# A minibinder for an archaeal FMN-binding protein

The target is a pyridoxamine 5'-phosphate oxidase-related FMN-binding protein from Euryarchaeota.

Target sequence: MVKLTDNILEAMGNLKTFYLATASKDGVPNVAPMGAVFVKDPETIWIQDNFMMKTLANVEENPKAALSVYGAGAKGCFQIKADVTVMKSGPELAEMKALIEKMKPGLPGKSLLVLKVTGVYQCMPGPEAGKKLL

Starting binder: HLFFEGKNLTKEERHLMLFRSALQKLAQELAESGLDPGSPKYKKQKEIFDKARKEFLDELDEYKKRRR

In silico complex, binder last:
């Protein structure tokens, strides 16, 4: 199990928008902006599916993703790779929907993408670009 | 951070971590909204955030009491 370190968790907490990369079984890539990205625990990231189309189709047939952690407010640049589980019912989805309803009522919350972290890579330019950090 | 540092987290600790993550997101959305702080929309969002934050702090306090 790969456990996100405090510096990465801090970067994620300061970042509004993430970019999630997925691919079809044939390897056709997709990238989409994601705002509803939450840290469930240091090994697990939750992403609420309100309006996903191609991303959802991709992870259902090819359950892997990469999440970009870079932008204004983040200190550093990281790529988080993960295995994805899609939950369309059950207690995890119910927990996420209950929290979101408190804060932003009326979102569909069709499913929950559960990302189990498998690795983290350096994305800052320099001699360590692309290095596996975790 | 000493919140849940270096442990296998319980279900309750994972829930609290998720709740904190959601509050951080809501705080960022309010800060970057572009809404005038005196506007009704800003005040409504601020009220939602403050209520959720109070609920989180109450849950965190109850968690701490059970532990010490």
């Amino acid at each position: 199990m790969v456990k996100l370190t405090d510096n990465i968790l801090e970067a994620m907490g300061n970042l509004k928008t993430f970019y999630l990369a997925t691919a079809s079984k044939d390897g056709v890539p997709n990238v989409a902006p994601m705002g509803a990205v939450f840290v469930k625990d240091p090994e697990t990231i939750w992403i609420q599916d309100n309006f996903m189309m191609k991303t959802l189709a991709n992870v259902e047939e090819n359950p892997k993703a990469a999440l970009s952690v870079y932008g204004a407010g983040a200190k550093g640049c990281f790529q988080i790779k993960a295995d994805v589980t899609v939950m369309k019912s059950g207690p995890e989805l119910a927990e996420m929907k209950a929290l979101i309803e408190k804060m932003k009522p009326g979102l569909p919350g069709k499913s929950l993408l559960v990302l189990k972290v498998t690795g983290v890579y350096q994305c800052m330019p320099g001699p360590e670009a692309g290095k596996k950090l975790l | 951070h000493l919140f849940f540092e270096g442990k296998n987290l319980t279900k309750e600790e994972r829930h609290l971590m998720l709740f904190r993550s959601a509050l951080q997101k809501l705080a960022q959305e309010l800060a970057e909204s572009g809404l005038d702080p005196g506007s009704p929309k800003y005040k409504k969002q601020k009220e939602i955030f403050d209520k959720a934050r109070k609920e989180f702090l109450d849950e965190l306090d109850e968690y701490k009491k059970r532990r010490r």

Every structure and binding effect here is computed rather than measured.

## The first helix

Could phenylalanine in place of the binder's Leu23, together with serine in place of Gln24, weaken the interaction?

Prediction: Yes, greatly. In the baseline, meaning the best design so far, Leu23 rests against target Met103 and Gln24 grazes target Gly13. The variant cannot be placed reliably on the target, so contacts cannot tell us which swap is responsible.

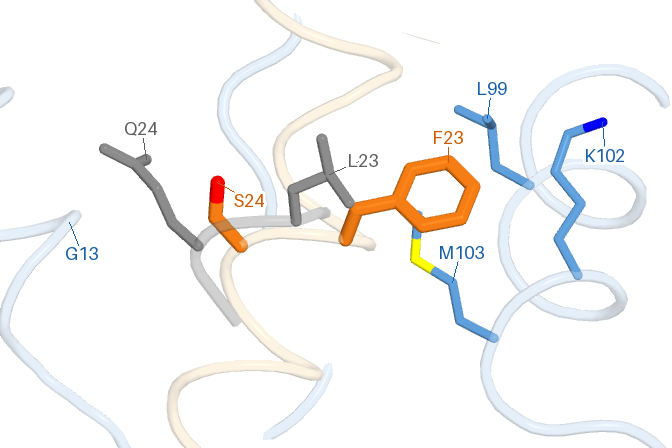
Phenylalanine at 23 and serine at 24, overlaid on the baseline pose near target Gly13 and Met103, with old side chains gray, new ones orange and target residues blue. In every panel, a dashed line is a polar contact in that particular model; some don't hold up in repeat predictions, and the text doesn't count them.

Which way does affinity move with aspartate in place of the binder's Glu29?

Prediction: Downward. Glutamate both lies against target Lys104 and forms a salt bridge with it. Aspartate, one carbon shorter, keeps only the bridge, and some contacts elsewhere drop away. Reach seems to matter even when charge is preserved.

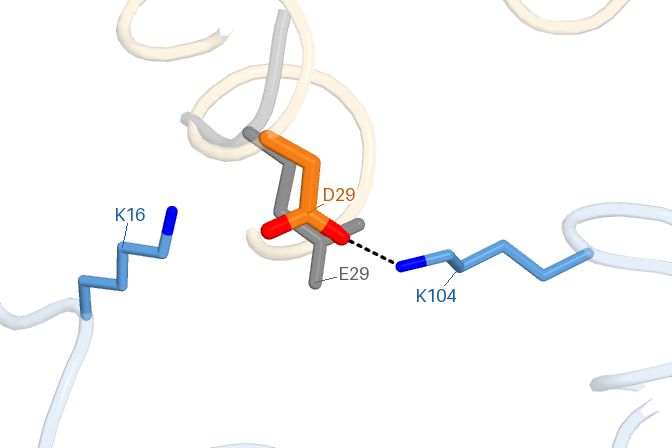
Aspartate in place of Glu29, with target Lys16 and Lys104.

True or false: aspartate in place of the binder's Ser21 strengthens binding.

Prediction: False; binding gets much weaker. Serine nestles against target Phe38 and Val39 and hydrogen-bonds to the Val39 backbone. With aspartate, no dependable complex emerges. A larger, charged group is probably hard to accommodate so close to the target's strand.

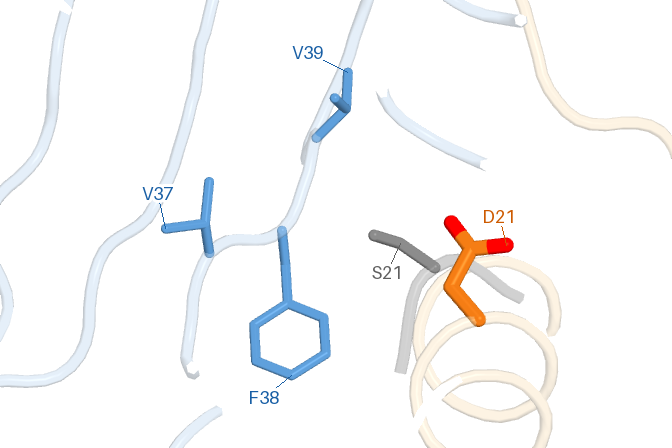
Aspartate in place of Ser21, with target Val37, Phe38 and Val39.

Would you call valine in place of the binder's Lys25 a favourable swap?

Prediction: No, strongly unfavourable. Lysine lies across target Phe38 and hydrogen-bonds to the backbone of target Lys16 and Gly35. Valine has neither that length nor an amino group, which may be why the variant's position becomes uncertain.

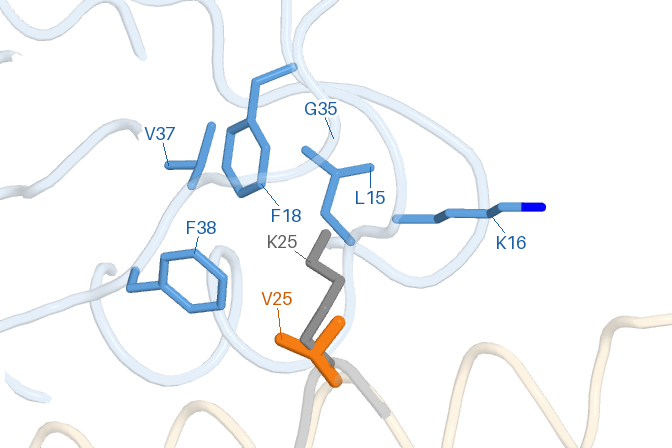
Valine in place of Lys25, overlaid on the baseline pose near target Lys16, Gly35 and Phe38.

Could histidine in place of the binder's Arg20 weaken the interaction?

Prediction: Unlikely; it should strengthen it. Neither residue touches the target consistently, so the contacts do not explain the gain. This variant becomes the baseline.

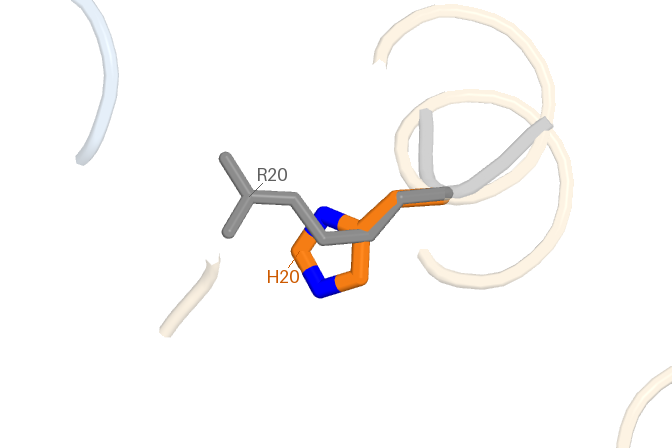
Histidine in place of Arg20, with no target residue close enough to draw.

## Both helices and the loops

Which way does affinity move with three binder swaps: serine in place of His1, phenylalanine in place of Leu18 and serine in place of Asp36?

Prediction: Upward. Leu18 sits among target Phe38, Lys40, Trp46, Glu95, Met96 and Leu99. Phenylalanine keeps those neighbours and also reaches target Ile100. In the binder's loops, Ser1 only brushes target Asp6, and position 36 stays clear of the target. Better filling of a largely hydrophobic pocket is plausible, but no swap is tested alone. All three carry forward.

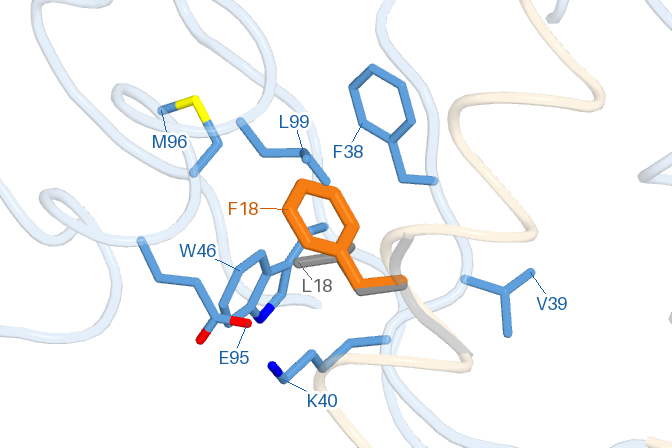
Phenylalanine in place of Leu18, among target Phe38, Trp46, Met96 and Leu99.

True or false: binding strengthens when the binder has isoleucine in place of Ser21, tryptophan in place of Leu26 and aspartate in place of Glu29.

Prediction: False; it weakens sharply. The original residues meet the target at its strand, Met103 and Lys104 respectively, whereas the variant finds no convincing fit. Aspartate at 29 is already unfavourable alone, and the two bulkier side chains may add crowding.

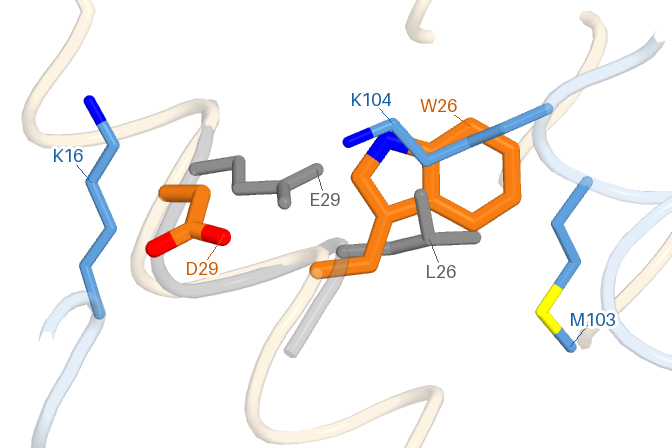
Tryptophan at 26 and aspartate at 29, overlaid on the baseline pose near target Lys16, Met103 and Lys104.

Could you say whether methionine in place of the binder's Leu2, with phenylalanine in place of Ala52, is favourable?

Prediction: Neutral, neither helpful nor harmful. Position 2 loses a faint touch on target Asp6. Ala52 meets only target Met103, while phenylalanine also reaches Leu99 and Lys102. However, binder Phe19 and Leu23 lose target Met103, and binder Phe18 loses target Ile100. Gains and losses may cancel, and the baseline stays.

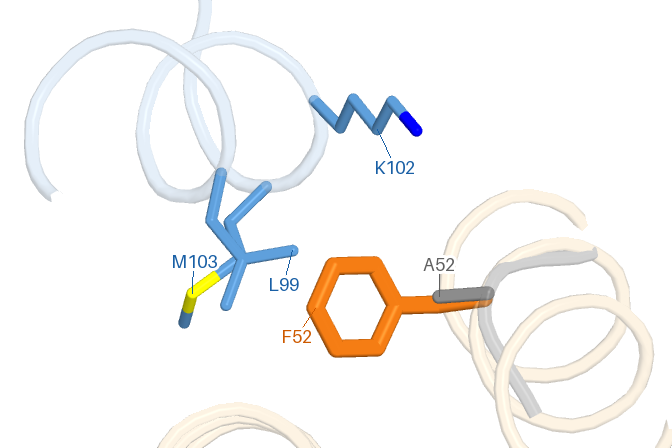
Phenylalanine in place of Ala52, with target Leu99, Lys102 and Met103.

Could lysine in place of the binder's Ala27 weaken the interaction?

Prediction: Unlikely; binding should improve. Position 27 has no lasting target contact before or after, although binder His15 now settles against target Glu95. Any benefit seems indirect. Lys27 joins the baseline.

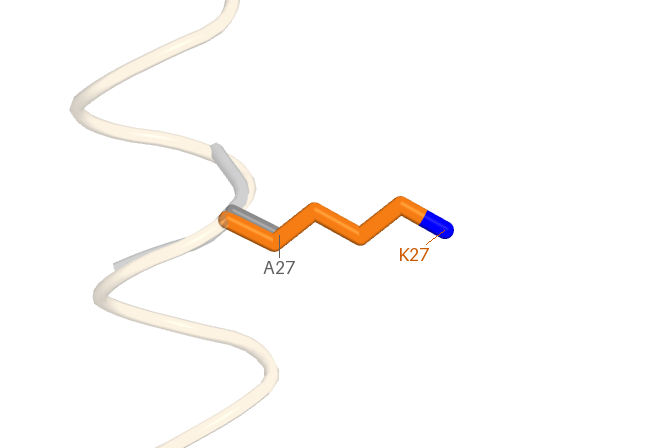
Lysine in place of Ala27, with no target residue near enough to show.

## Along the target's strand

Which way does affinity move with tyrosine in place of the binder's Met17?

Prediction: Steeply downward. Methionine fits among target Leu9, Lys40, Asp41 and Pro42. Tyrosine picks up target Val39 but loses Leu9 and Lys40, and binder Arg14, His15 and Phe18 each give up some packing. A flexible chain apparently follows this surface better than a rigid ring.

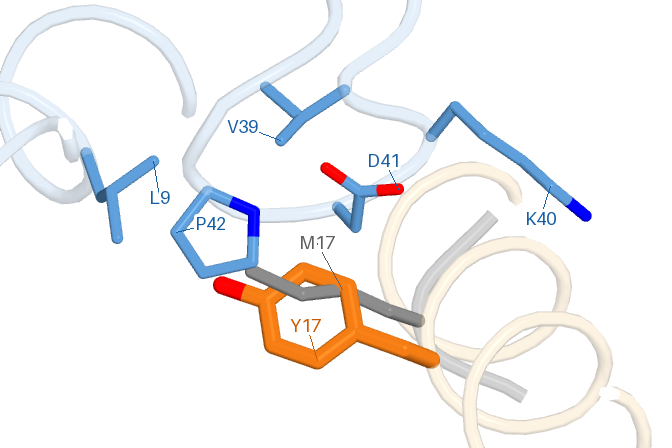
Tyrosine in place of Met17, with target Leu9 and Val39 through Pro42.

True or false: valine in place of the binder's Ser21, tyrosine in place of Ala22 and tryptophan in place of Glu32 together strengthen binding.

Prediction: False; binding gets far weaker. Ser21 and Ala22 both sit against target Phe38, Ala22 also meets target Met103, and Glu32 leans on target Lys16. The variant has no trustworthy placement. Enlarging two small, closely fitted residues could hold the helix away, though the three effects cannot be separated.

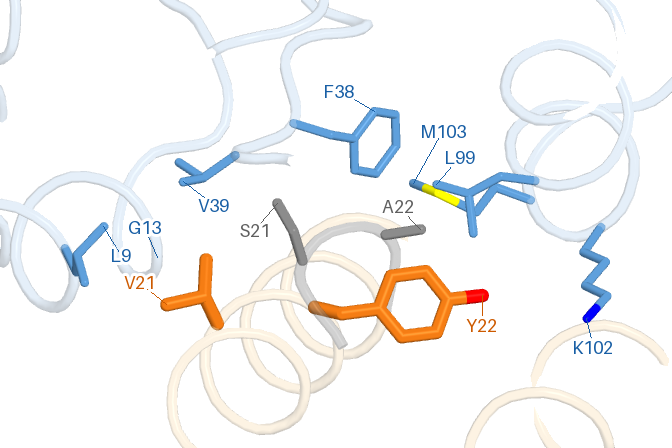
Valine at 21 and tyrosine at 22, near target Phe38, Val39 and Met103.

Would you expect the binder to benefit from glutamine in place of Met17, leucine in place of Phe18 and glutamine in place of Glu29?

Prediction: No, the combination is highly unfavourable. No reliable complex is available to inspect. Chemically, the swaps put a polar group where methionine meets target Leu9, remove the ring that reaches target Ile100, and erase the charge paired with target Lys104. Earlier designs dock with Leu18, so that swap is unlikely to be the whole story.

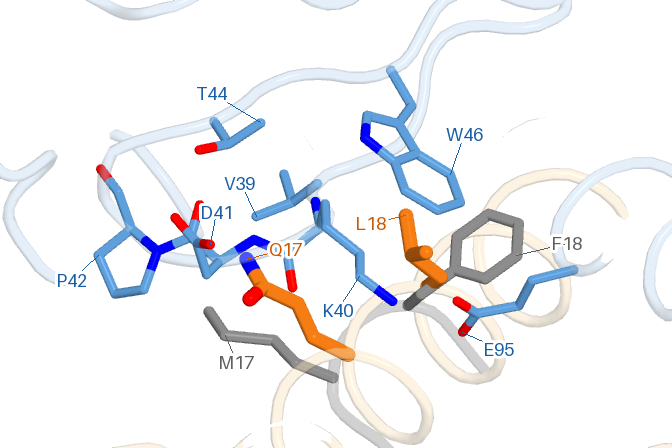
Glutamine at 17 and leucine at 18, overlaid on the baseline pose near target Lys40, Pro42 and Trp46.

Could serine in place of the binder's Gly6, tyrosine in place of Met17 and isoleucine in place of Gln28 weaken the interaction?

Prediction: Yes, by a wide margin. Ser6 gains only a glancing contact with target Lys3. Tyr17 again misses target Leu9, and Ile28 keeps target Leu15 and Lys16 but loses Asn14. The tyrosine alone could account for such a drop, so we learn little about its companions.

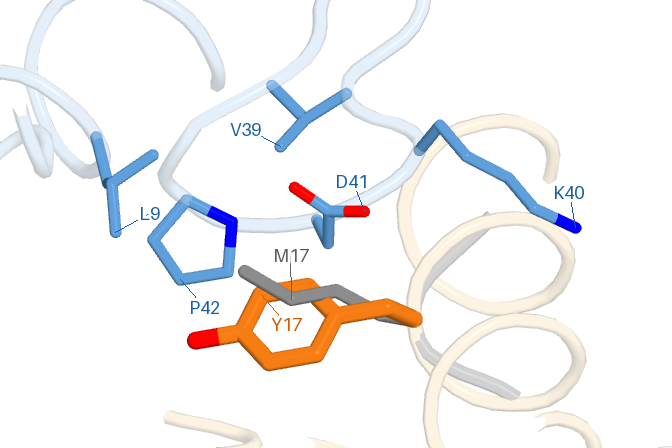
Tyrosine in place of Met17, beside target Leu9, Lys40, Asp41 and Pro42.

Which way does affinity move with tryptophan in place of the binder's Ser21?

Prediction: Far downward. A small hydroxyl-bearing side chain beside target Phe38 and Val39 gives way to a double ring, and the binder no longer docks convincingly. Since uncharged tryptophan fails as aspartate does, limited room or loss of the backbone hydrogen bond is a likelier common cause than charge.

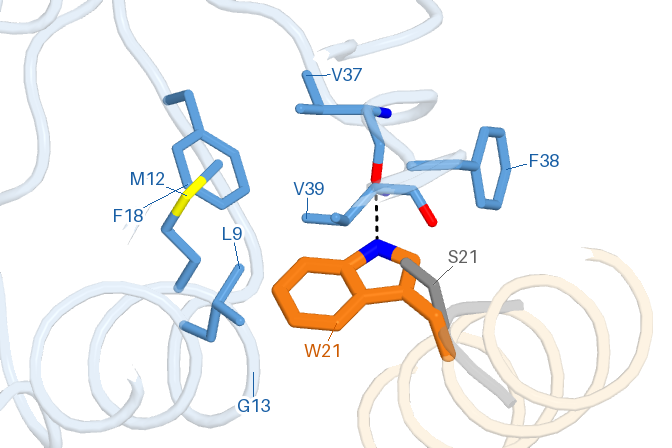
Tryptophan in place of Ser21, with target Met12, Gly13, Phe38 and Val39.

## Facing the target's Glu95 to Met103 helix

True or false: asparagine in place of both Ala52 and Arg67 in the binder strengthens binding.

Prediction: True, binding improves. Asn52 touches target Met103 just as alanine does, and position 67 has no steady partner either way. Elsewhere, binder Glu5 comes against target Thr5 and Asp6, despite sharing the latter's negative charge. These contacts single out neither swap, and both enter the baseline.

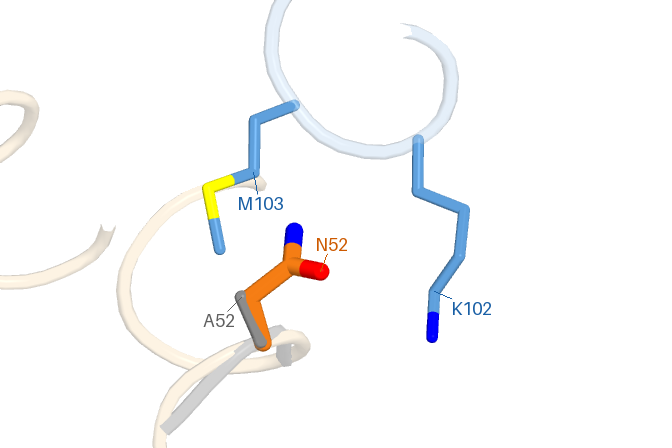
Asparagine in place of Ala52, with target Lys102 and Met103.

Is glutamine in place of the binder's Asn8, with phenylalanine in place of Leu26, a favourable change?

Prediction: No, unfavourable. Leu26 touches only target Met103, while phenylalanine adds Ile100 and Lys104, and binder Asn52 gains a hydrogen bond to the target Lys102 backbone. But position 8 loses its hydrogen bond to target Lys3, and binder Glu5 loses its packing against target Thr5 and Asp6. The loop's losses may outweigh the gains, though either swap could be at fault.

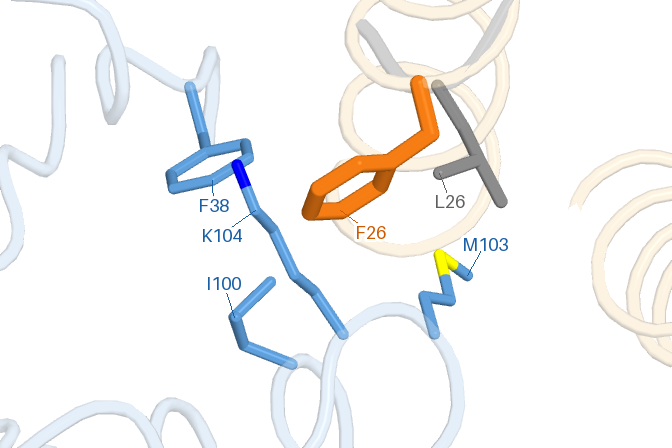
Phenylalanine in place of Leu26, with target Ile100, Met103 and Lys104.

Could glutamine in place of the binder's His15 weaken the interaction?

Prediction: Yes, severely. Histidine hydrogen-bonds to target Glu95, whereas glutamine merely skims Glu95 and Lys40. Binder Arg14 and Met17 also lose their packing against target Lys40. Glutamine can donate hydrogen bonds too, so the ring's geometry may be what counts.

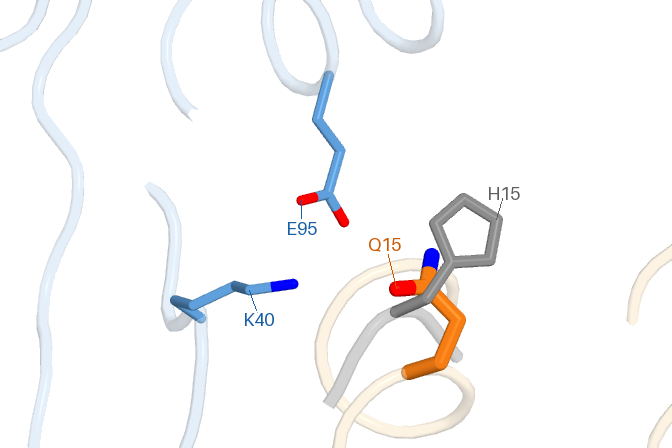
Glutamine in place of His15, with target Lys40 and Glu95.

## The binder's opening loop and strand-facing side

Which way does affinity move when the binder has asparagine in place of Glu5, glutamate in place of Gly6 and methionine in place of Ser21?

Prediction: Sharply downward. In the baseline, Glu5 and Ser21 hydrogen-bond to the target backbone at Asp6 and Val39 respectively, and Gly6 grazes target Lys3. The variant's placement is unresolved. Crowding at 21 would fit every other swap there, but the loop changes may contribute.

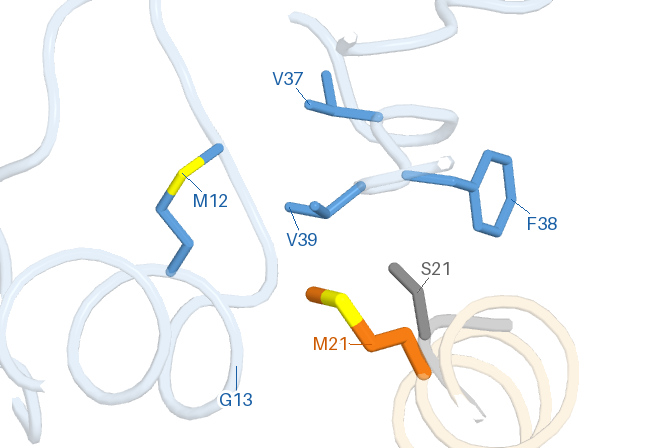
Methionine in place of Ser21, with target Met12, Gly13, Phe38 and Val39.

True or false: on the present baseline, tyrosine in place of the binder's Met17 strengthens binding.

Prediction: False; binding is much weaker. Tyrosine retains target Lys40, Asp41 and Pro42 but loses Leu9 and Val39, and binder Glu5 and Asn8 lose contacts too. Every variant with Tyr17 misses target Leu9, suggesting that methionine's reach to this hydrophobic residue matters.

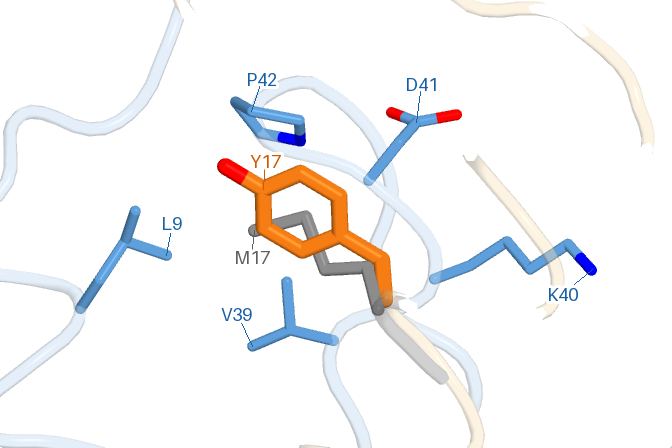
Tyrosine in place of Met17, near target Leu9, Val39, Lys40 and Pro42.

## The whole interface

The best design carries Ser1, Phe18, His20, Lys27, Ser36, Asn52 and Asn67. It is predicted to bind far better than the starting binder, with a confidently modelled interface.

Final binder: SLFFEGKNLTKEERHLMFFHSALQKLKQELAESGLSPGSPKYKKQKEIFDKNRKEFLDELDEYKKRNR

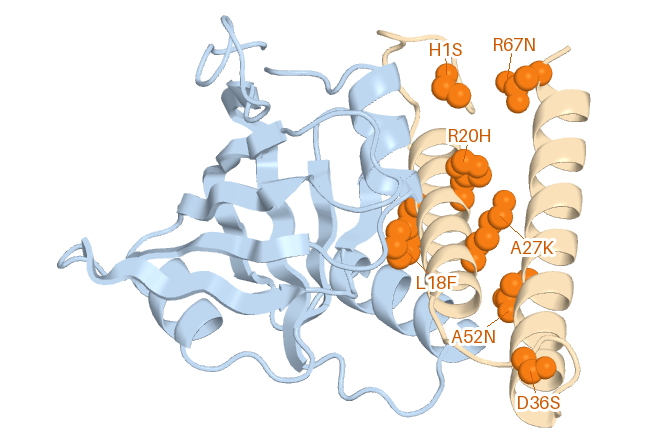
The final complex, with the target pale blue, the binder pale orange and side chains that differ from the start as orange spheres.

What does this target want? The predictions favour a binder whose first helix carries most of the interface. Flexible Met17 reaches target Leu9, and a large hydrophobic residue at 18, phenylalanine in the best design, occupies the pocket around target Phe38, Trp46 and Leu99. Binder Phe19, Ala22, Leu23 and Leu26 offer a nonpolar surface to target Met103.

They also favour polar side chains of particular lengths and shapes: histidine at 15 for target Glu95, a small serine at 21 for the target Val39 backbone, a long lysine at 25 for the target backbone around Lys16 and Gly35, and glutamate at 29 for target Lys104. Positions outside the contact surface deserve attention too, since histidine at 20 and lysine at 27 each improve predicted binding.

The predictions argue against enlarging position 21, putting tyrosine at 17 or glutamine at 15, and shortening 25 or 29. Aromatic rings at 23 or 26 also call for caution, although they appear only alongside other swaps.